The starting design is an antibody Fv set against a partly helical patch of 2-amino-4-hydroxy-6-hydroxymethyldihydropteridine pyrophosphokinase from Bacteroides graminisolvens. All structures and binding effects here are computed, not measured, and may be mistaken.

Target: MNTCIICLGSNDGREQNLQLARERLTEIYPSVRFSEAYLTAAEGLQNPSPFLNQVAVVHTRQTAHEVRATLKELEREAGRLPAHKQLEVIKLDADLLQFNDRVLKPADMQRSYVQRGMAQVMTNE

Starting design: VH: QITLKESGPTLVKPTQTLTLTCTFSGFSMSDDVQIVSWIRQPPGKALEWLASILNNDKKGYNPSLKSRLTVTKDTSKNQVVLTMTNMDPVDTATYYCARATLVGLGYWGQGTLVTVSS VL: DIQMTQSPSSLSTSVGDRVTITCRASQDINDDLAWYQQKPGKAPKLLIYDASSLESGVASRFSGSGSGTDFTFTISSLQPEDVATYFCQQTSAKVPTFGQGTKLEIK

Numbering runs sequentially along each chain. VH V33, I35 and L102 gather around target L81, and VH I35 and L54 cover target L87. Target Q86 lies against VL P96 and hydrogen-bonds to VH W49 and S52. VL D31, D32 and D50 pair with target K72, and VL K94 with target E88.

The first variant combines VL D32->E and Y49->F. The aspartate pairs with target K72, while the tyrosine grazes target R76. Computed binding is about unchanged, and the start remains the running best. VL E32 pairs with target K85 instead, and VL F49 finds no lasting contact. One salt bridge seems to substitute for another.

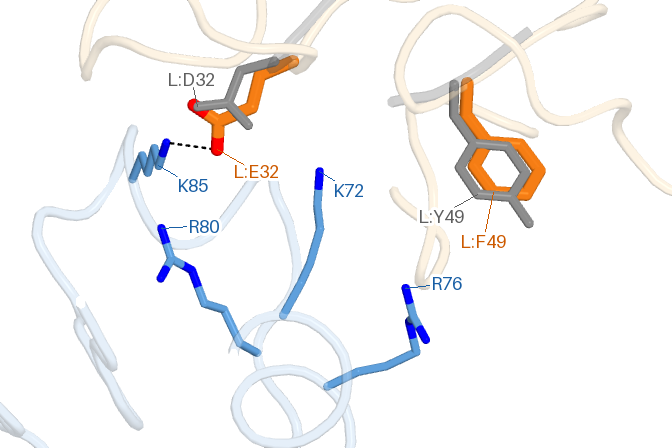
VL D32->E and Y49->F near target K72, R76 and K85, with old side chains gray, new ones orange and target residues blue. Each close-up shows one of several predicted models, with close polar atoms joined by dashes; the discussion ignores those that don't recur across predictions.

VH I35->Q comes with VH A100->R. The isoleucine rests on target L81, A83, H84 and L87, and the alanine just reaches target L81 and A83. The variant ranks far worse. No reliable pose emerges, but polar and charged groups plausibly suit this largely nonpolar patch poorly.

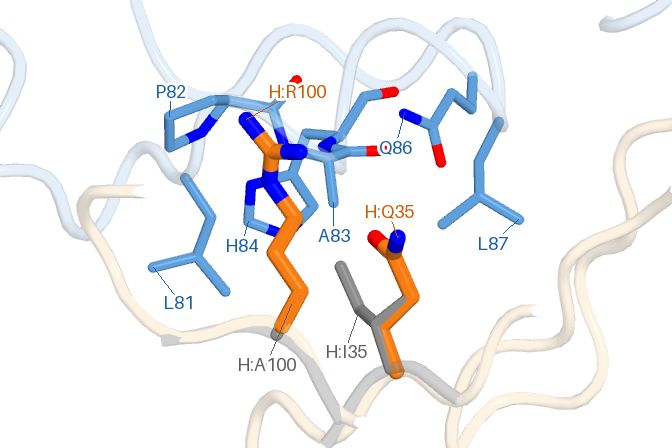
VH I35->Q and A100->R, overlaid on the earlier pose, near target L81, A83, H84 and L87.

VL K94->H replaces a lysine that hydrogen-bonds to target Q46, lies along Q86 and pairs with E88. The predicted effect is neutral, and the lysine stays. Histidine packs against target Q86 and E88 and hydrogen-bonds to the backbone of K85 and Q86, which may offset the lost salt bridge.

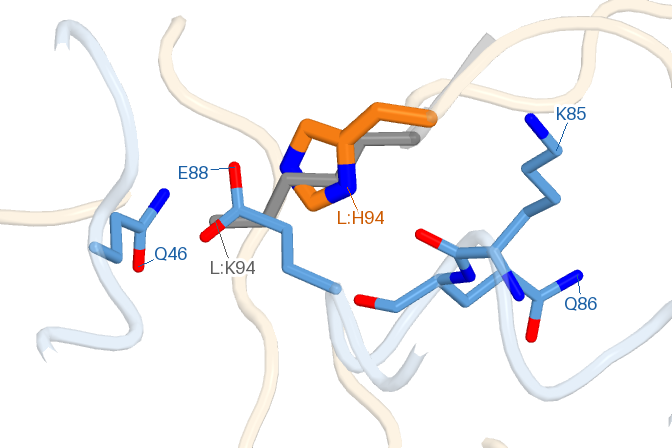
VL K94->H among target Q46, K85, Q86 and E88.

VL Y49->E changes the framework tyrosine that brushes target R76. Computed binding goes down. An acid might be expected to suit a nearby arginine, but the pose is too uncertain to show why this one does not.

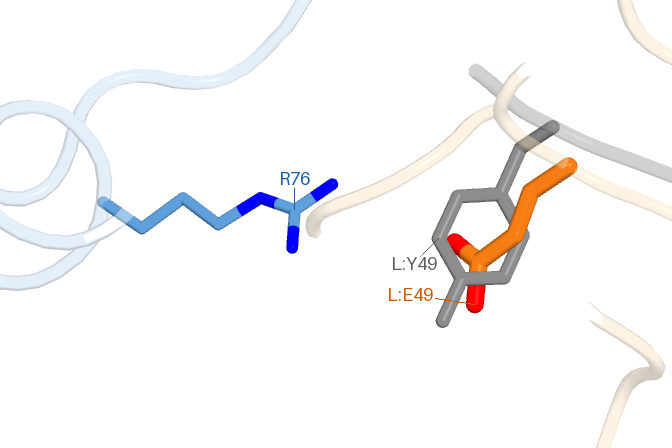
VL Y49->E beside target R76.

VH L54->H and K58->R both alter CDR-H2. The leucine touches target L87, and the lysine skims target D12, N47, S49, L87 and V89. This variant ranks better and becomes the running best. VH H54 keeps the contact with target L87, while VH R58 hydrogen-bonds to target N47 and lies against L87 and V89. Arginine's reach and hydrogen-bond donors may explain the gain, though neither edit is tested alone.

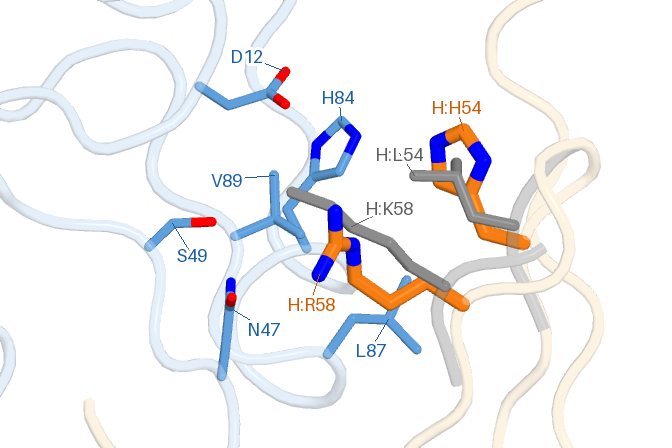
VH L54->H and K58->R near target N47, L87 and V89.

VH S37->Y enlarges a serine at the fringe of target Q86. The predicted effect is strongly negative. There is no dependable pose to inspect, but the ring probably lacks room.

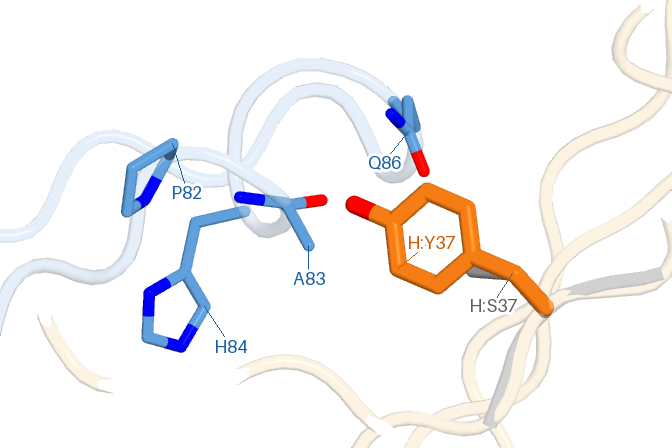
VH S37->Y, overlaid on the earlier pose, near target A83 and Q86.

VH V33->N puts an amide where valine leans on target L81. Computed binding goes up, and the edit is carried forward. Asparagine still packs against target L81, reaches K91, and hydrogen-bonds to H84 and the backbone of G79. It appears to satisfy polar groups around the nonpolar patch while preserving the packing.

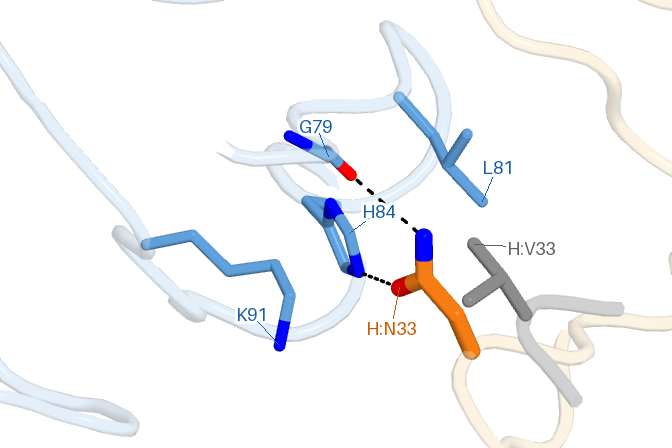
VH V33->N among target G79, L81, H84 and K91.

VH I35->P is paired with VH L102->Y. The isoleucine covers target L81, A83, H84 and L87, and the leucine covers target R76, G79 and L81. The pair ranks worse than the running best. Proline keeps all its partners except target L81, tyrosine keeps only target R76, and VH N33 also leaves target L81. Poorer packing around that leucine is the likely cost, although VH Q34 now meets it.

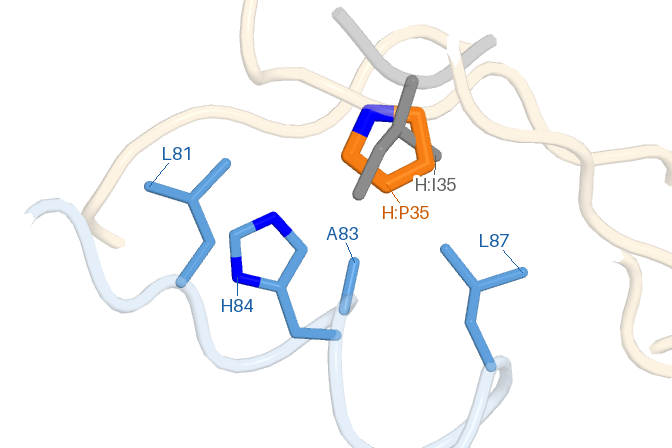
VH I35->P against target L81, A83, H84 and L87.

VH R58->L and A100->T replace the arginine bonded to target N47 and the alanine bordering target L81 and A83. The predicted effect is negative. Threonine fits against those two residues, but leucine makes only glancing contact with target N47, L87 and V89. The lost hydrogen bond may outweigh the added packing.

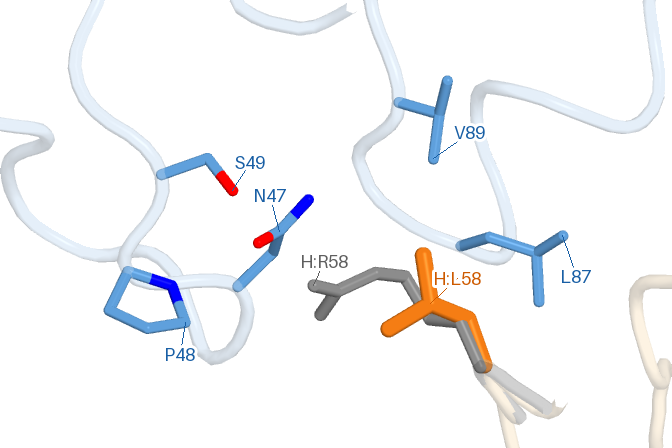
VH R58->L near target N47, L87 and V89.

VH R58->I changes only the partner of target N47. Computed binding goes down. Isoleucine settles against target L87 and V89, and VH D32 gains a salt bridge to target K91, yet these apparently cannot replace the arginine's polar contact.

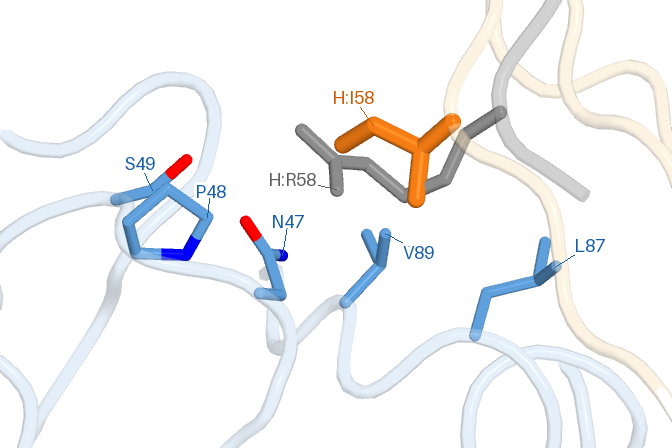
VH R58->I near target N47, L87 and V89.

VH R58->L is also tried with VH G60->Y. The arginine bonds to target N47, and the glycine scarcely meets target Q86 and L87. The variant ranks worse. Leucine again makes little contact, while tyrosine presses on target Q86, which loses its hydrogen bond to VH W49. Either missing bond could contribute.

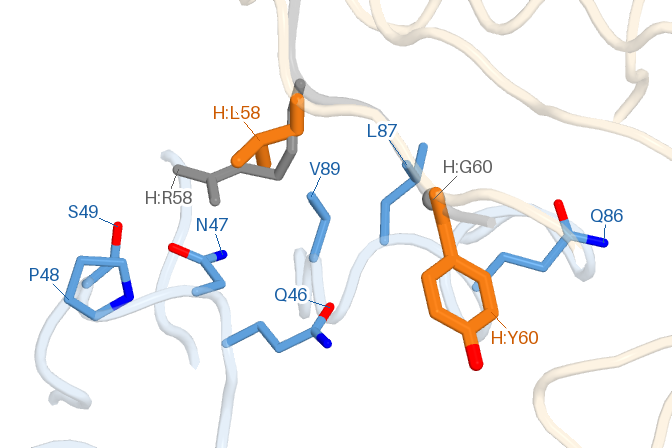
VH R58->L and G60->Y near target N47, Q86 and L87.

VH V103->D and VL N30->E add two acids. The valine lightly touches target R76 and P82, and the asparagine has no stable partner on the target. The predicted effect is positive, and both edits join the running best. VH D103 forms a salt bridge with target R76, which also gains a hydrogen bond from the backbone of VH L102. VL E30 only brushes target K105. The new pairing is the likelier cause, but the edits are not separated.

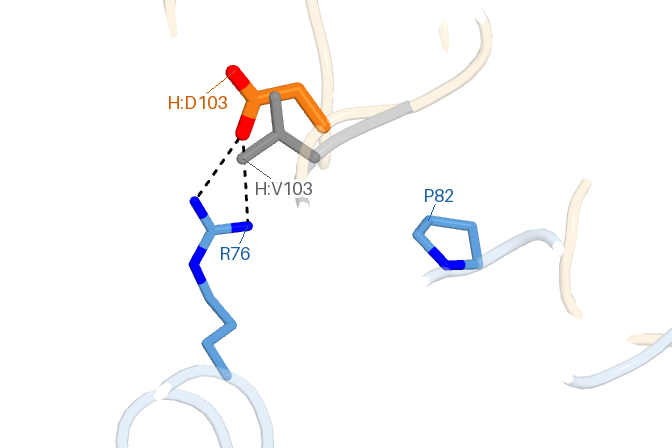
VH V103->D beside target R76 and P82.

VH T101->V accompanies VL D32->Y. The threonine grazes target L81 and P82, and the aspartate pairs with target K72. Computed binding goes down. Valine stays as peripheral as threonine, while tyrosine hardly reaches target K72. Unlike the earlier glutamate, it offers no replacement salt bridge, which may explain the difference.

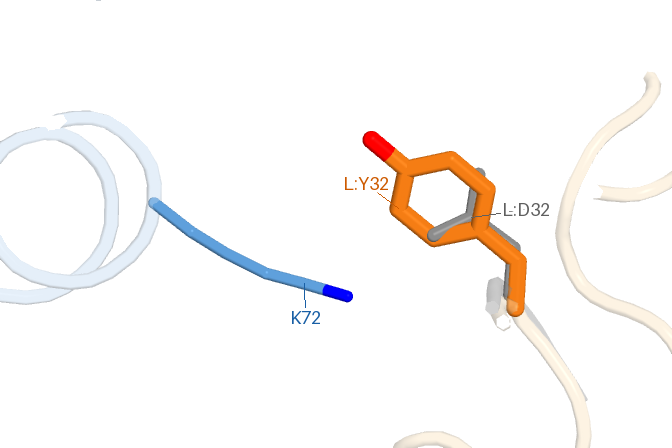
VL D32->Y beside target K72.

VL P96->L replaces the ring that supports target Q86. It ranks worse. Leucine still touches that glutamine, but the hydrogen bonds from VH W49 to target Q86 and from VH R58 to target N47 disappear. The larger side chain may nudge the partners out of alignment.

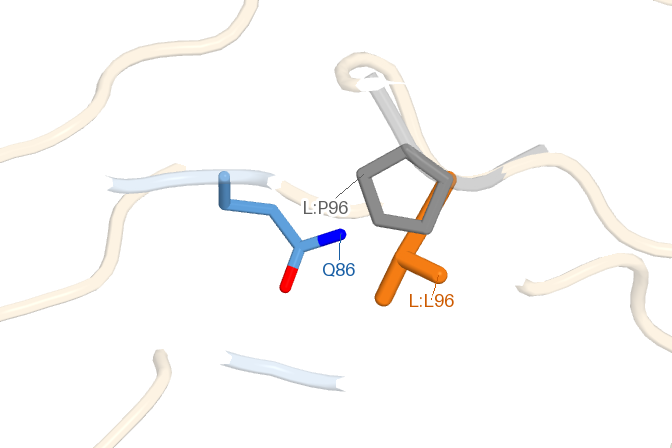
VL P96->L beside target Q86.

VH S52->H and T101->M alter the serine bonded to target Q86 and the threonine skirting target L81 and P82. Computed binding goes down sharply. Histidine keeps a bond to target Q86 and packs against it, A83 and L87, while methionine remains marginal. Despite new contacts elsewhere, VH W49, R58 and L102 lose their hydrogen bonds to target Q86, N47 and R76, respectively. Added bulk probably shifts the whole fit.

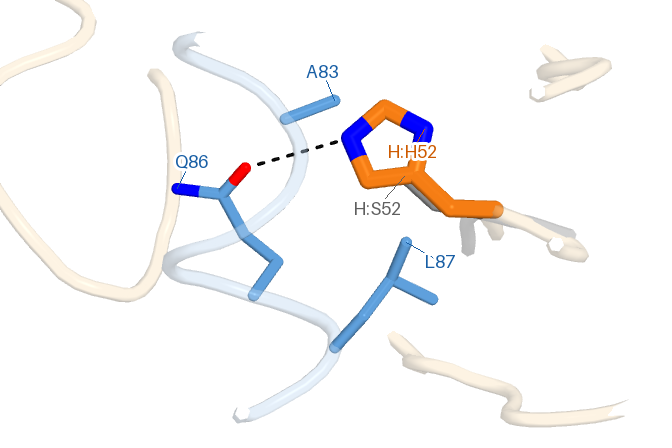
VH S52->H among target A83, Q86 and L87.

VH T101->F and VL P96->V change the same threonine near target L81 and P82 and the proline against target Q86. The variant ranks far worse. Phenylalanine only skims target L81, and valine retains contact with target Q86. However, VH I35 leaves target L81, and VH W49 and L102 lose their hydrogen bonds to the target. Both proline replacements thus coincide with loss of the VH W49 bond, though the phenylalanine may share the blame here.

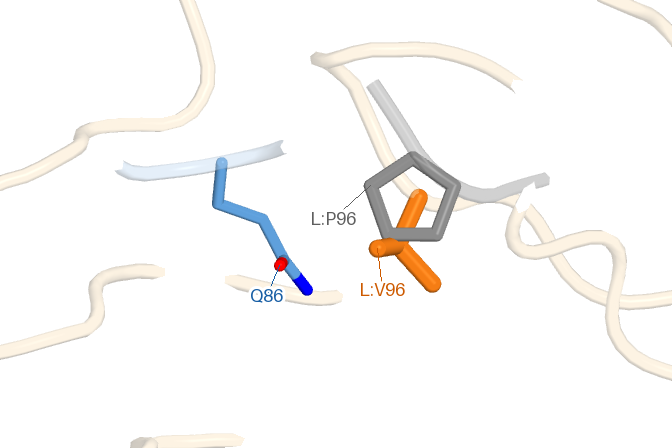
VL P96->V beside target Q86.

The overall best carries VH V33->N, L54->H, K58->R and V103->D with VL N30->E. It ranks far better than the start, and its interface is predicted with confidence.

Final design: VH: QITLKESGPTLVKPTQTLTLTCTFSGFSMSDDNQIVSWIRQPPGKALEWLASIHNNDRKGYNPSLKSRLTVTKDTSKNQVVLTMTNMDPVDTATYYCARATLDGLGYWGQGTLVTVSS VL: DIQMTQSPSSLSTSVGDRVTITCRASQDIEDDLAWYQQKPGKAPKLLIYDASSLESGVASRFSGSGSGTDFTFTISSLQPEDVATYFCQQTSAKVPTFGQGTKLEIK

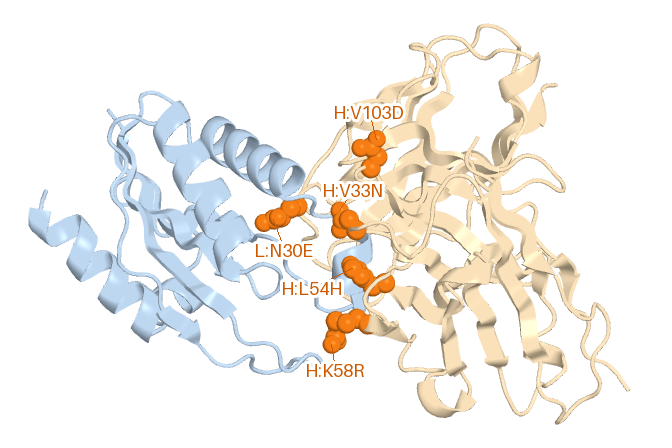
The final complex, with the target pale blue, the binder pale orange and side chains that differ from the start as orange spheres.

The predictions favor a binder that covers target L81 with aliphatic side chains at VH 35 and 102 and surrounds this patch with polar partners. These include asparagine at VH 33 for target G79 and H84, and arginine at VH 58 for target N47. Target L87 accepts leucine or histidine at VH 54. Acids at VL 31, 32 and 50 meet target K72, and aspartate at VH 103 appears to suit target R76. Lysine and histidine serve about equally at VL 94, beside target E88.

Target Q86 is best left in its modelled niche of VH W49, VH S52 and VL P96, since variants with more bulk at VH 37, 52 or 60, or without that proline, all rank lower. The predictions also disfavor aliphatic residues at VH 58, glutamate at VL 49, and combinations that disturb the packing on target L81 or remove the acid at VL 32. They favor added contacts when the existing hydrogen bonds to target Q86 and N47 stay in place.